The starting design was a nanobody, modelled against the SCP2 domain-containing protein of Bacillus weihaiensis. All structures and binding effects described here came from computation, with none measured.

Target: MSLNLFVDSLKKKNYVLTEMIQTSLFVELQYHHEQSEYIHVTRKFVEKLDGTPNKVDIKIVGDKNDIYDVFENKVTLKQLLTLNQIVIKGSYRHFLKIDSLIRLC

Starting nanobody: QVQLQESGGGLVQAGGSLRLSCAGSGRFSSVDLLAWFRQAPGKEREFVSSIFTEDGVTVYRDSVKGRFTIARDNAANAVYLQMNSLKPEDTAVYYCAAKRNVLSRDYWGQGTQVTVSS

Structure prediction before any mutation:
């Protein structure tokens, strides 16, 4: 539910996407012991994907509850990374943009 | 406006193959997303596959990944769905869809029936 709320929030704030996103990003949320979730973030929209994309720009690995706490604004992705509670694969710049988008919601 | 028309459906034995085509007209070249959905009798319409026009990234429903391939032909204003290793549970009406952005309505074709016999 928290990921859906984040996606819904960004749909209402299209100007944030236009200001922050220059290229489309495919993000994988890889949860320990659970299936991954995927989101697609562009200048025009954000969507939770109903399937597996053939490209991933950034992968965020951790416990689902910890990552969902980020979407509830209880903690930042950067804080989880500092605490070694998540692992990041891909561009650190893209990671920071995703963290910033979440905080603006 | 975008108009979409599917073709290529039919009856096929389990394990067989079909190739669906979706011909687009109007402002087809300006859409952001092309997709296939399907609906079996008594069930909700479900996502099958999509292709994003900006970067060509494809997405597949897990149950069809490895069996189905979506492809776009910009010169022909078309999108295709190659369906291999078909199963009876793939039986459905298949719909082509296009999306210009989150604020515009989706465009849908009329659908084409695919029936996979055991």
């Amino acid at each position: 539910m928290s990921l859906n709320l984040f996606v819904d929030s960004l749909k209402k704030k299209n100007y944030v996407l236009t200001e922050m996103i220059q290229t489309s990003l495919f993000v994988e949320l890889q949860y320990h012991h659970e299936q991954s979730e995927y989101i697609h973030v562009t200048r025009k929209f954000v969507e939770k994907l109903d399937g597996t994309p053939n490209k991933v720009d950034i992968k965020i690995v951790g416990d689902k509850n910890d990552i969902y706490d980020v979407f509830e604004n209880k903690v930042t992705l950067k804080q989880l990374l500092t605490l070694n509670q998540i692992v990041i694969k891909g561009s650190y710049r893209h990671f920071l943009k995703i963290d910033s988008l979440i905080r603006l919601c | 406006q975008v108009q979409l028309q599917e073709s290529g459906g039919g009856l096929v034995q389990a394990g067989g193959s079909l190739r669906l085509s979706c011909a687009g007209s109007g402002r087809f070249s300006s859409v952001d997303l092309l997709a296939w959905f399907r609906q079996a009798p008594g069930k909700e319409r479900e996502f099958v596959s999509s292709i994003f026009t900006e970067d060509g990234v494809t997405v597949y429903r897990d149950s069809v990944k490895g069996r189905f391939t979506i492809a776009r032909d910009n010169a022909a204003n078309a999108v295709y769905l190659q369906m291999n290793s078909l199963k009876p549970e793939d039986t459905a009406v298949y719909y082509c869809a296009a999306k210009r952005n989150v604020l515009s309505r989706d465009y849908w074709g009329q659908g084409t029936q695919v029936t996979v016999s055991s």

Residues are numbered sequentially along each chain, without an antibody numbering scheme. The nanobody sat against a patch of strands and loops. In CDR2, F52 packed on target F26, H40, F45 and L49, V57 on F26 and K55, and V59 on the loop from G51 to P53. Binder D55, T58, Y60 and D62 hydrogen-bonded to target S24, N54 and T52, while framework F47 rested on target D50. Binder D32 in CDR1 and K99 in CDR3 formed salt bridges with target K44 and E47, respectively, and binder V102 leaned on target F45.

## Mutant 1: V102T

V102T ranked better than the starting design and was kept. Threonine has nearly the shape of valine and still packed on target F45. Its hydroxyl may suit a partly exposed position, though no new contact explained the gain.

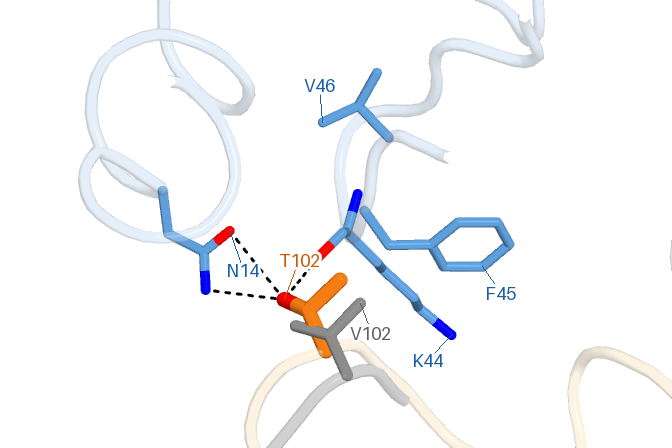
V102T near target N14, K44, F45 and V46, with the old side chain gray, the new one orange and target residues blue. The close-ups each come from a single predicted structure, whose polar contacts are dashed; the text follows the consensus of the predictions, so the two can differ.

## Mutant 2: K99R and L103I

With K99R and L103I, predicted affinity was higher, and both were carried forward. Arginine preserved the salt bridge to target E47, whereas I103 gave up leucine's faint touch on target N14. The binder also lost D32's bridge to K44 and T102's packing on F45. Arginine's broad charged group may pair better with glutamate, but neither mutation was tested alone.

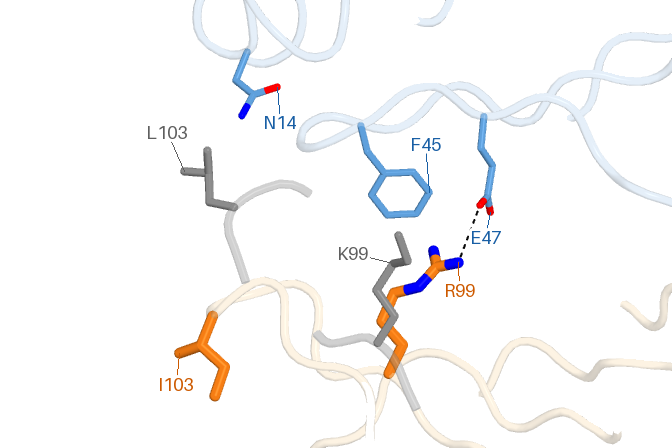
K99R and L103I with target N14, F45 and E47.

## Mutant 3: V57Q

V57Q ranked far worse than the best design so far. Valine had lain against target F26 and K55, and with glutamine the complex could not be modelled confidently. A longer, polar side chain probably suits that aromatic surface poorly.

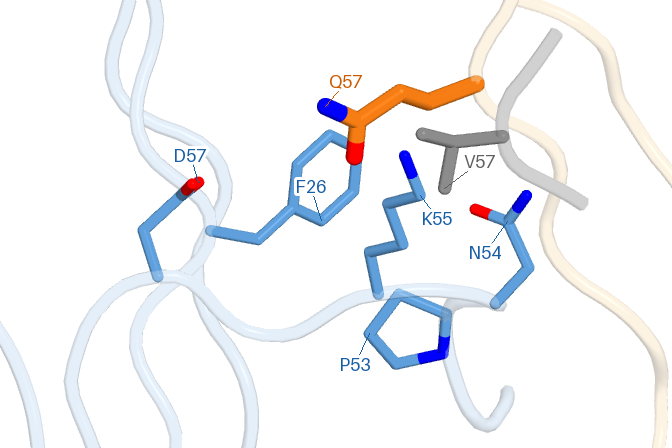
V57Q beside target F26, P53, N54 and K55.

## Mutant 4: T58V and V59L

Together, T58V and V59L made a much poorer predicted binder, with no reliable placement on the target. T58 had hydrogen-bonded to target N54, and V59 had fitted against target G51, T52 and P53. One mutation removed a hydroxyl and the other lengthened a packed side chain, so either could have been responsible.

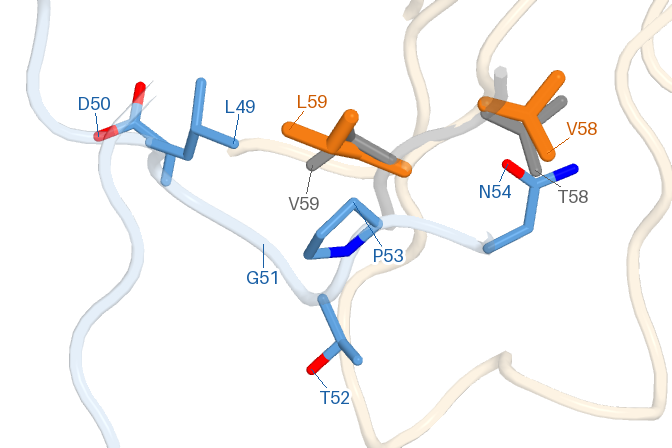
T58V and V59L along the target loop from L49 to N54.

## Mutant 5: F52H and R99N

Predicted affinity was far lower for F52H with R99N, and the binding arrangement became uncertain. Binder F52 had covered target F26, H40 and L49, a largely nonpolar surface for which histidine may be too polar. Asparagine also removed the charge facing target E47, so the two effects were entangled.

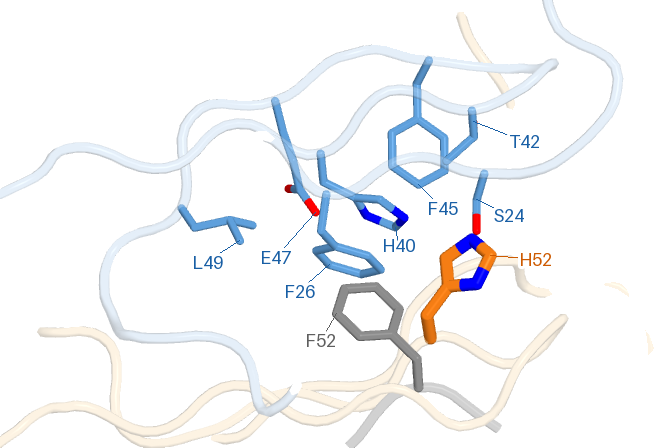
F52H among target F26, H40, F45 and L49.

## Mutant 6: V57E

V57E ranked worse. Glutamate kept the packing on target F26 and K55 and added a salt bridge to K55. Binder D32, F52 and D55 gained contacts too, while T58 lost a hydrogen bond to target N54. The cost of placing a charge against F26 may have outweighed these additions.

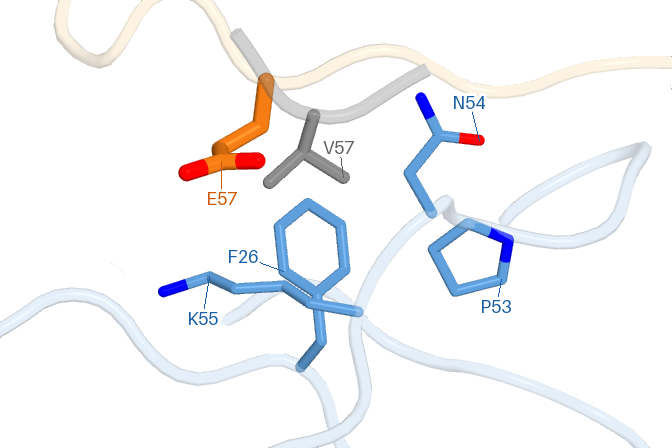
V57E with target F26, P53, N54 and K55.

## Mutant 7: R99L and N101M

The combination of R99L and N101M was a poorer predicted binder. Leucine made no lasting target contact, so the bridge to E47 vanished. Methionine packed on target F45, as asparagine had, and also reached E47. Binder D32 and F52 picked up F45, and D32 regained its bridge to K44, but these gains apparently did not compensate.

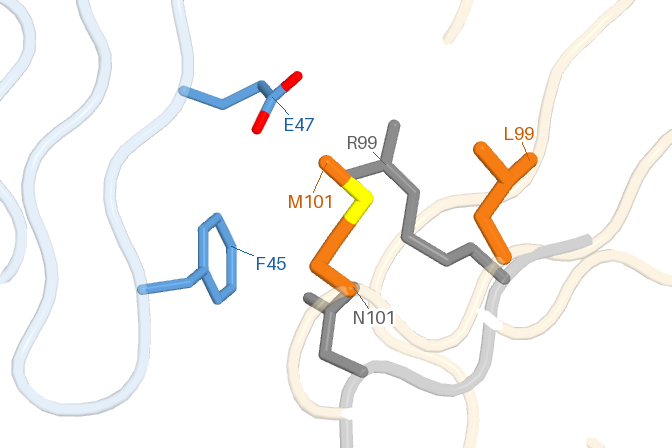
R99L and N101M near target F45 and E47, with the old binder laid onto the new pose.

## Mutant 8: V59L

On its own, V59L ranked far worse. Valine's packing on target G51, T52 and P53 gave way to a complex with no dependable geometry. This mutation was thus sufficient for a loss like that of mutant 4, leaving T58V unresolved. Leucine's longer reach may crowd the loop.

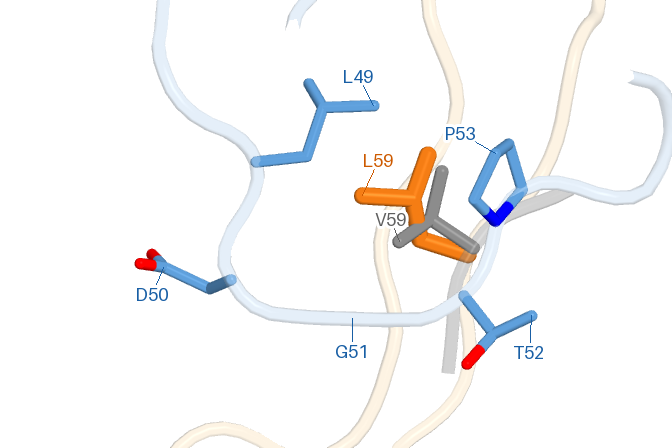
V59L against target L49, D50, G51, T52 and P53.

## Mutant 9: V57W

V57W gave much lower predicted affinity. No convincing binding mode remained once tryptophan replaced valine against target F26 and K55. Glutamine, glutamate and tryptophan differ chemically but are all larger than valine, which suggests that room was limited here.

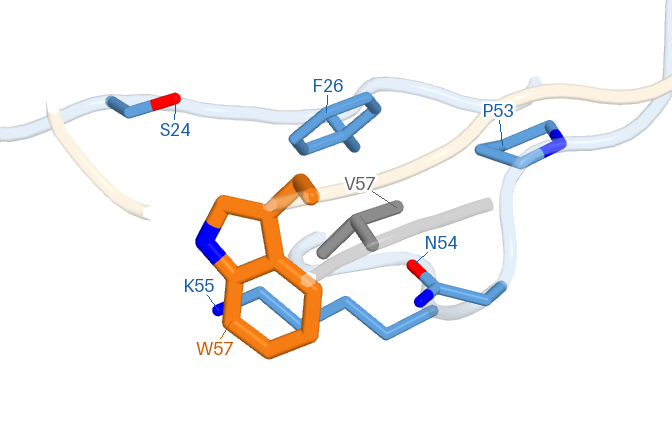
V57W near target S24, F26, P53, N54 and K55.

## Mutant 10: V59I and T102V

V59I paired with T102V ranked far worse. Isoleucine retained valine's loop contacts and added target L49. V102 packed on target K44 and F45, where threonine had only grazed K44, and binder N101 lost F45. The added packing did not explain the decline, although crowding at position 59 would agree with the leucine result.

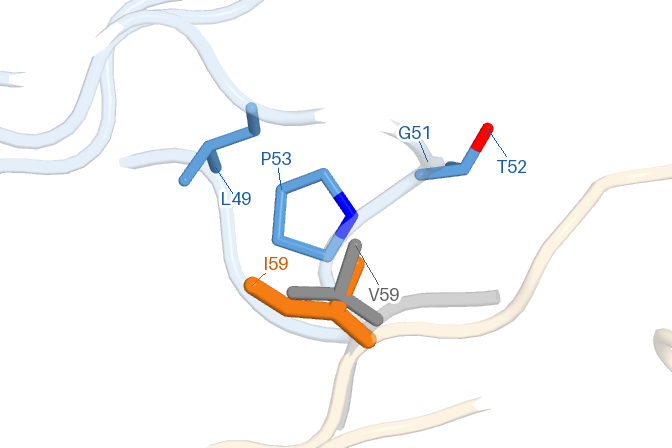
V59I with target L49, G51, T52 and P53.

## Mutant 11: R99L

R99L alone was a far poorer predicted binder. With the salt bridge to target E47 removed, the nanobody could not be placed with confidence. Mutant 7 had fared less badly, so its M101 probably cushioned the same loss.

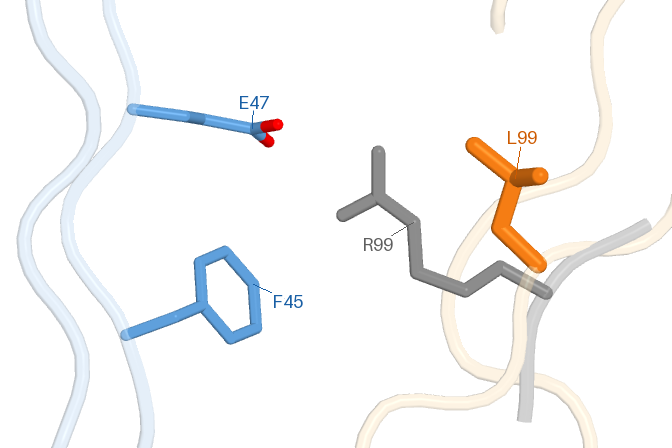
R99L near target F45 and E47, with the mutant laid onto the earlier design's pose.

## Mutant 12: R99N

Predicted affinity was much lower with R99N, and the pose was again unreliable. Asparagine is polar, but short and neutral, and cannot reproduce arginine's bridge to target E47. This mutation sufficed for a loss like that of mutant 5, so the effect of F52H remained unknown.

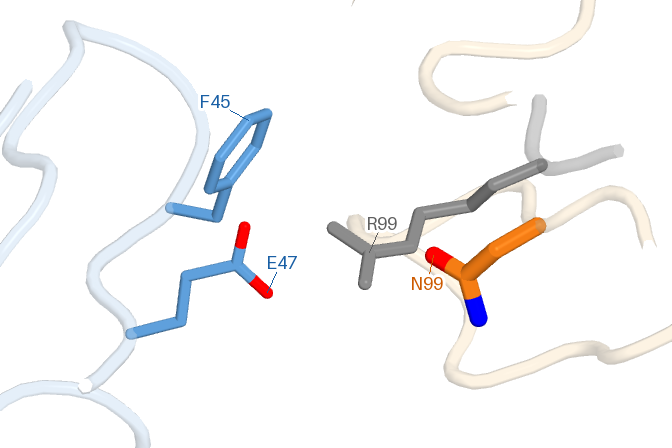
R99N facing target F45 and E47.

## Mutant 13: R105L

R105L ranked better and joined the best design so far. Neither side chain at this CDR3 position touched the target consistently. Binder R99 gained packing on target F45 while N101 lost it, so the benefit may have been indirect, through a shift in the loop.

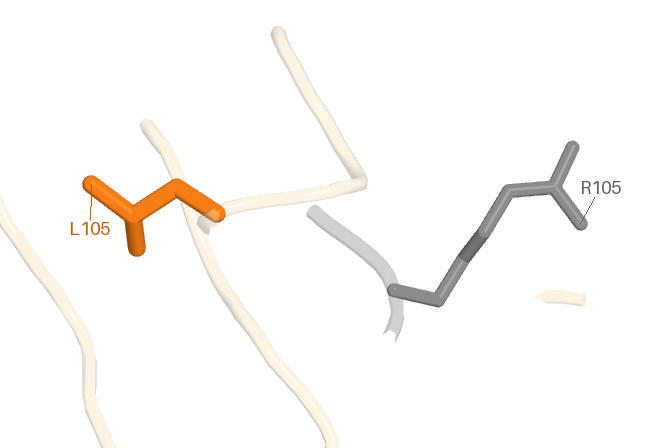
R105L, with the old binder laid onto the new pose and no target residue close enough to draw.

## Mutant 14: D32Y

D32Y made a much poorer predicted binder. Aspartate had only brushed target F45, whereas tyrosine packed on it, and binder R99 lost its own contact there. The large ring may have displaced the arginine from a more useful position.

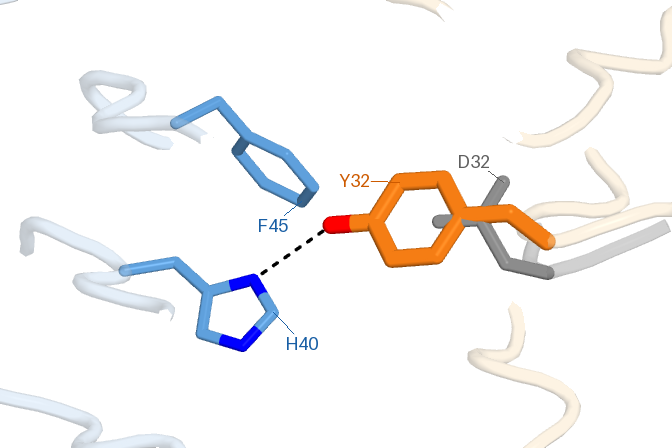
D32Y beside target H40 and F45.

## Mutant 15: D55L and I103L

D55L with I103L left predicted affinity about the same, and neither was kept. Binder D55 had skimmed target F26 and K55, and leucine skimmed only K55. L103 packed on target F45, like isoleucine, and added K11. Both positions may be tolerant, although opposing effects could have cancelled.

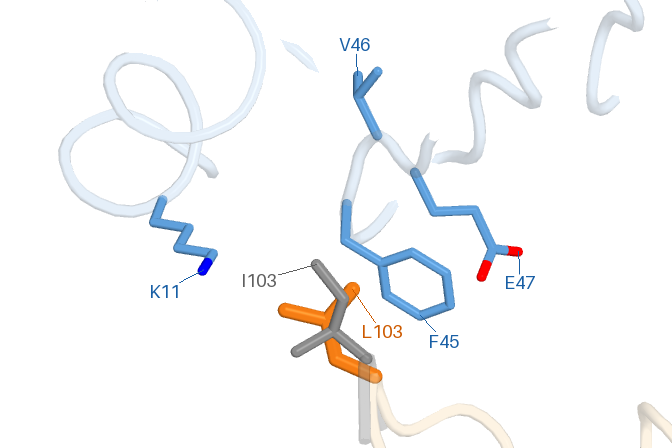
I103L with target K11, F45, V46 and E47.

## Mutant 16: T102V

The reversion T102V ranked worse. Valine packed on target F45, which threonine had hardly reached. Binder F52 gained target E47, but R99 lost F45. The result agreed with mutant 1 and suggested that a more hydrophobic residue here may compete with its neighbours for that ring.

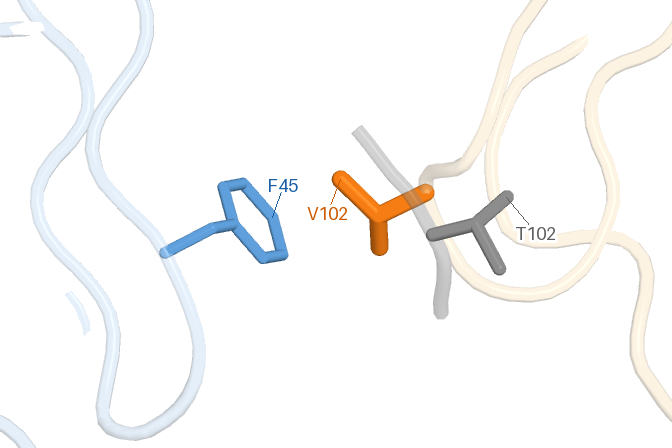
T102V next to target F45.

## Mutant 17: R99L

R99L, now in the design carrying L105, ranked far worse. Arginine had both packed on target F45 and bridged to E47, and with leucine no trustworthy pose emerged. Hydrophobic bulk alone appeared unable to replace the charge.

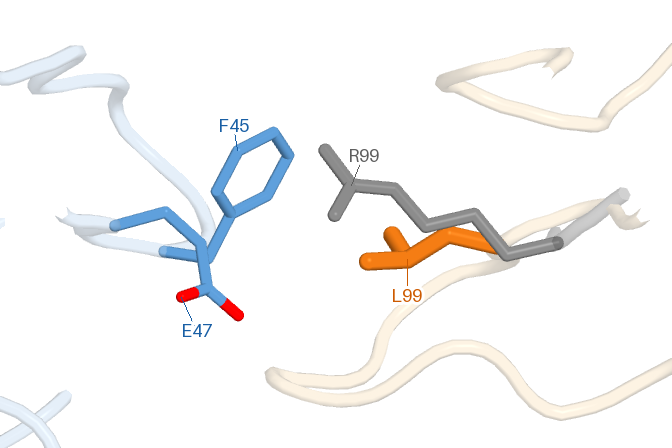
R99L with target F45 and E47.

## What the target wants

The overall best was mutant 13, carrying K99R, V102T, L103I and R105L. It ranked far better than the start, with a moderately confident predicted interface.

Final nanobody: QVQLQESGGGLVQAGGSLRLSCAGSGRFSSVDLLAWFRQAPGKEREFVSSIFTEDGVTVYRDSVKGRFTIARDNAANAVYLQMNSLKPEDTAVYYCAARRNTISLDYWGQGTQVTVSS

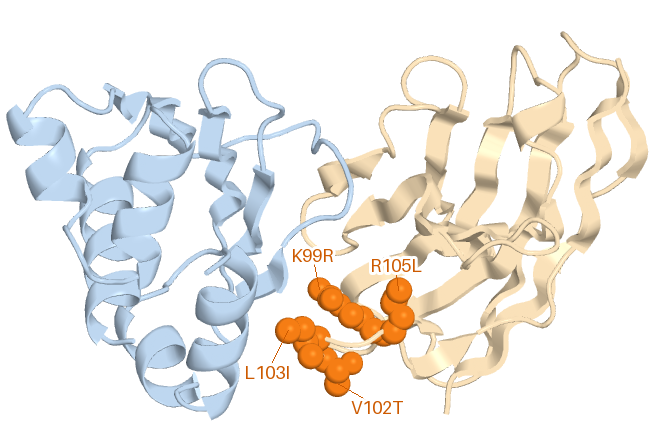
The final complex, with the target pale blue, the binder pale orange and side chains that differ from the start as orange spheres.

The predictions favored a long, positive side chain at binder position 99, where arginine paired with target E47 and lay on F45. They also favored compact valines at binder 57, against target F26 and K55, and at 59, against the loop from G51 to P53. Around these, binder F52 covered target F26 and H40, F47 rested on D50, and T58, Y60 and D62 hydrogen-bonded to target N54 and T52. These contacts persisted, though none was tested in isolation.

In CDR3, threonine was preferred to valine at 102, isoleucine or leucine appeared acceptable against target F45 at 103, and leucine was preferred to arginine at 105, away from the target. The predictions argued against neutral residues at 99, larger ones at 57 or 59, and tyrosine at 32. Extra contacts often accompanied lower predicted affinity, so preserving the existing fit seemed to matter more than adding to it.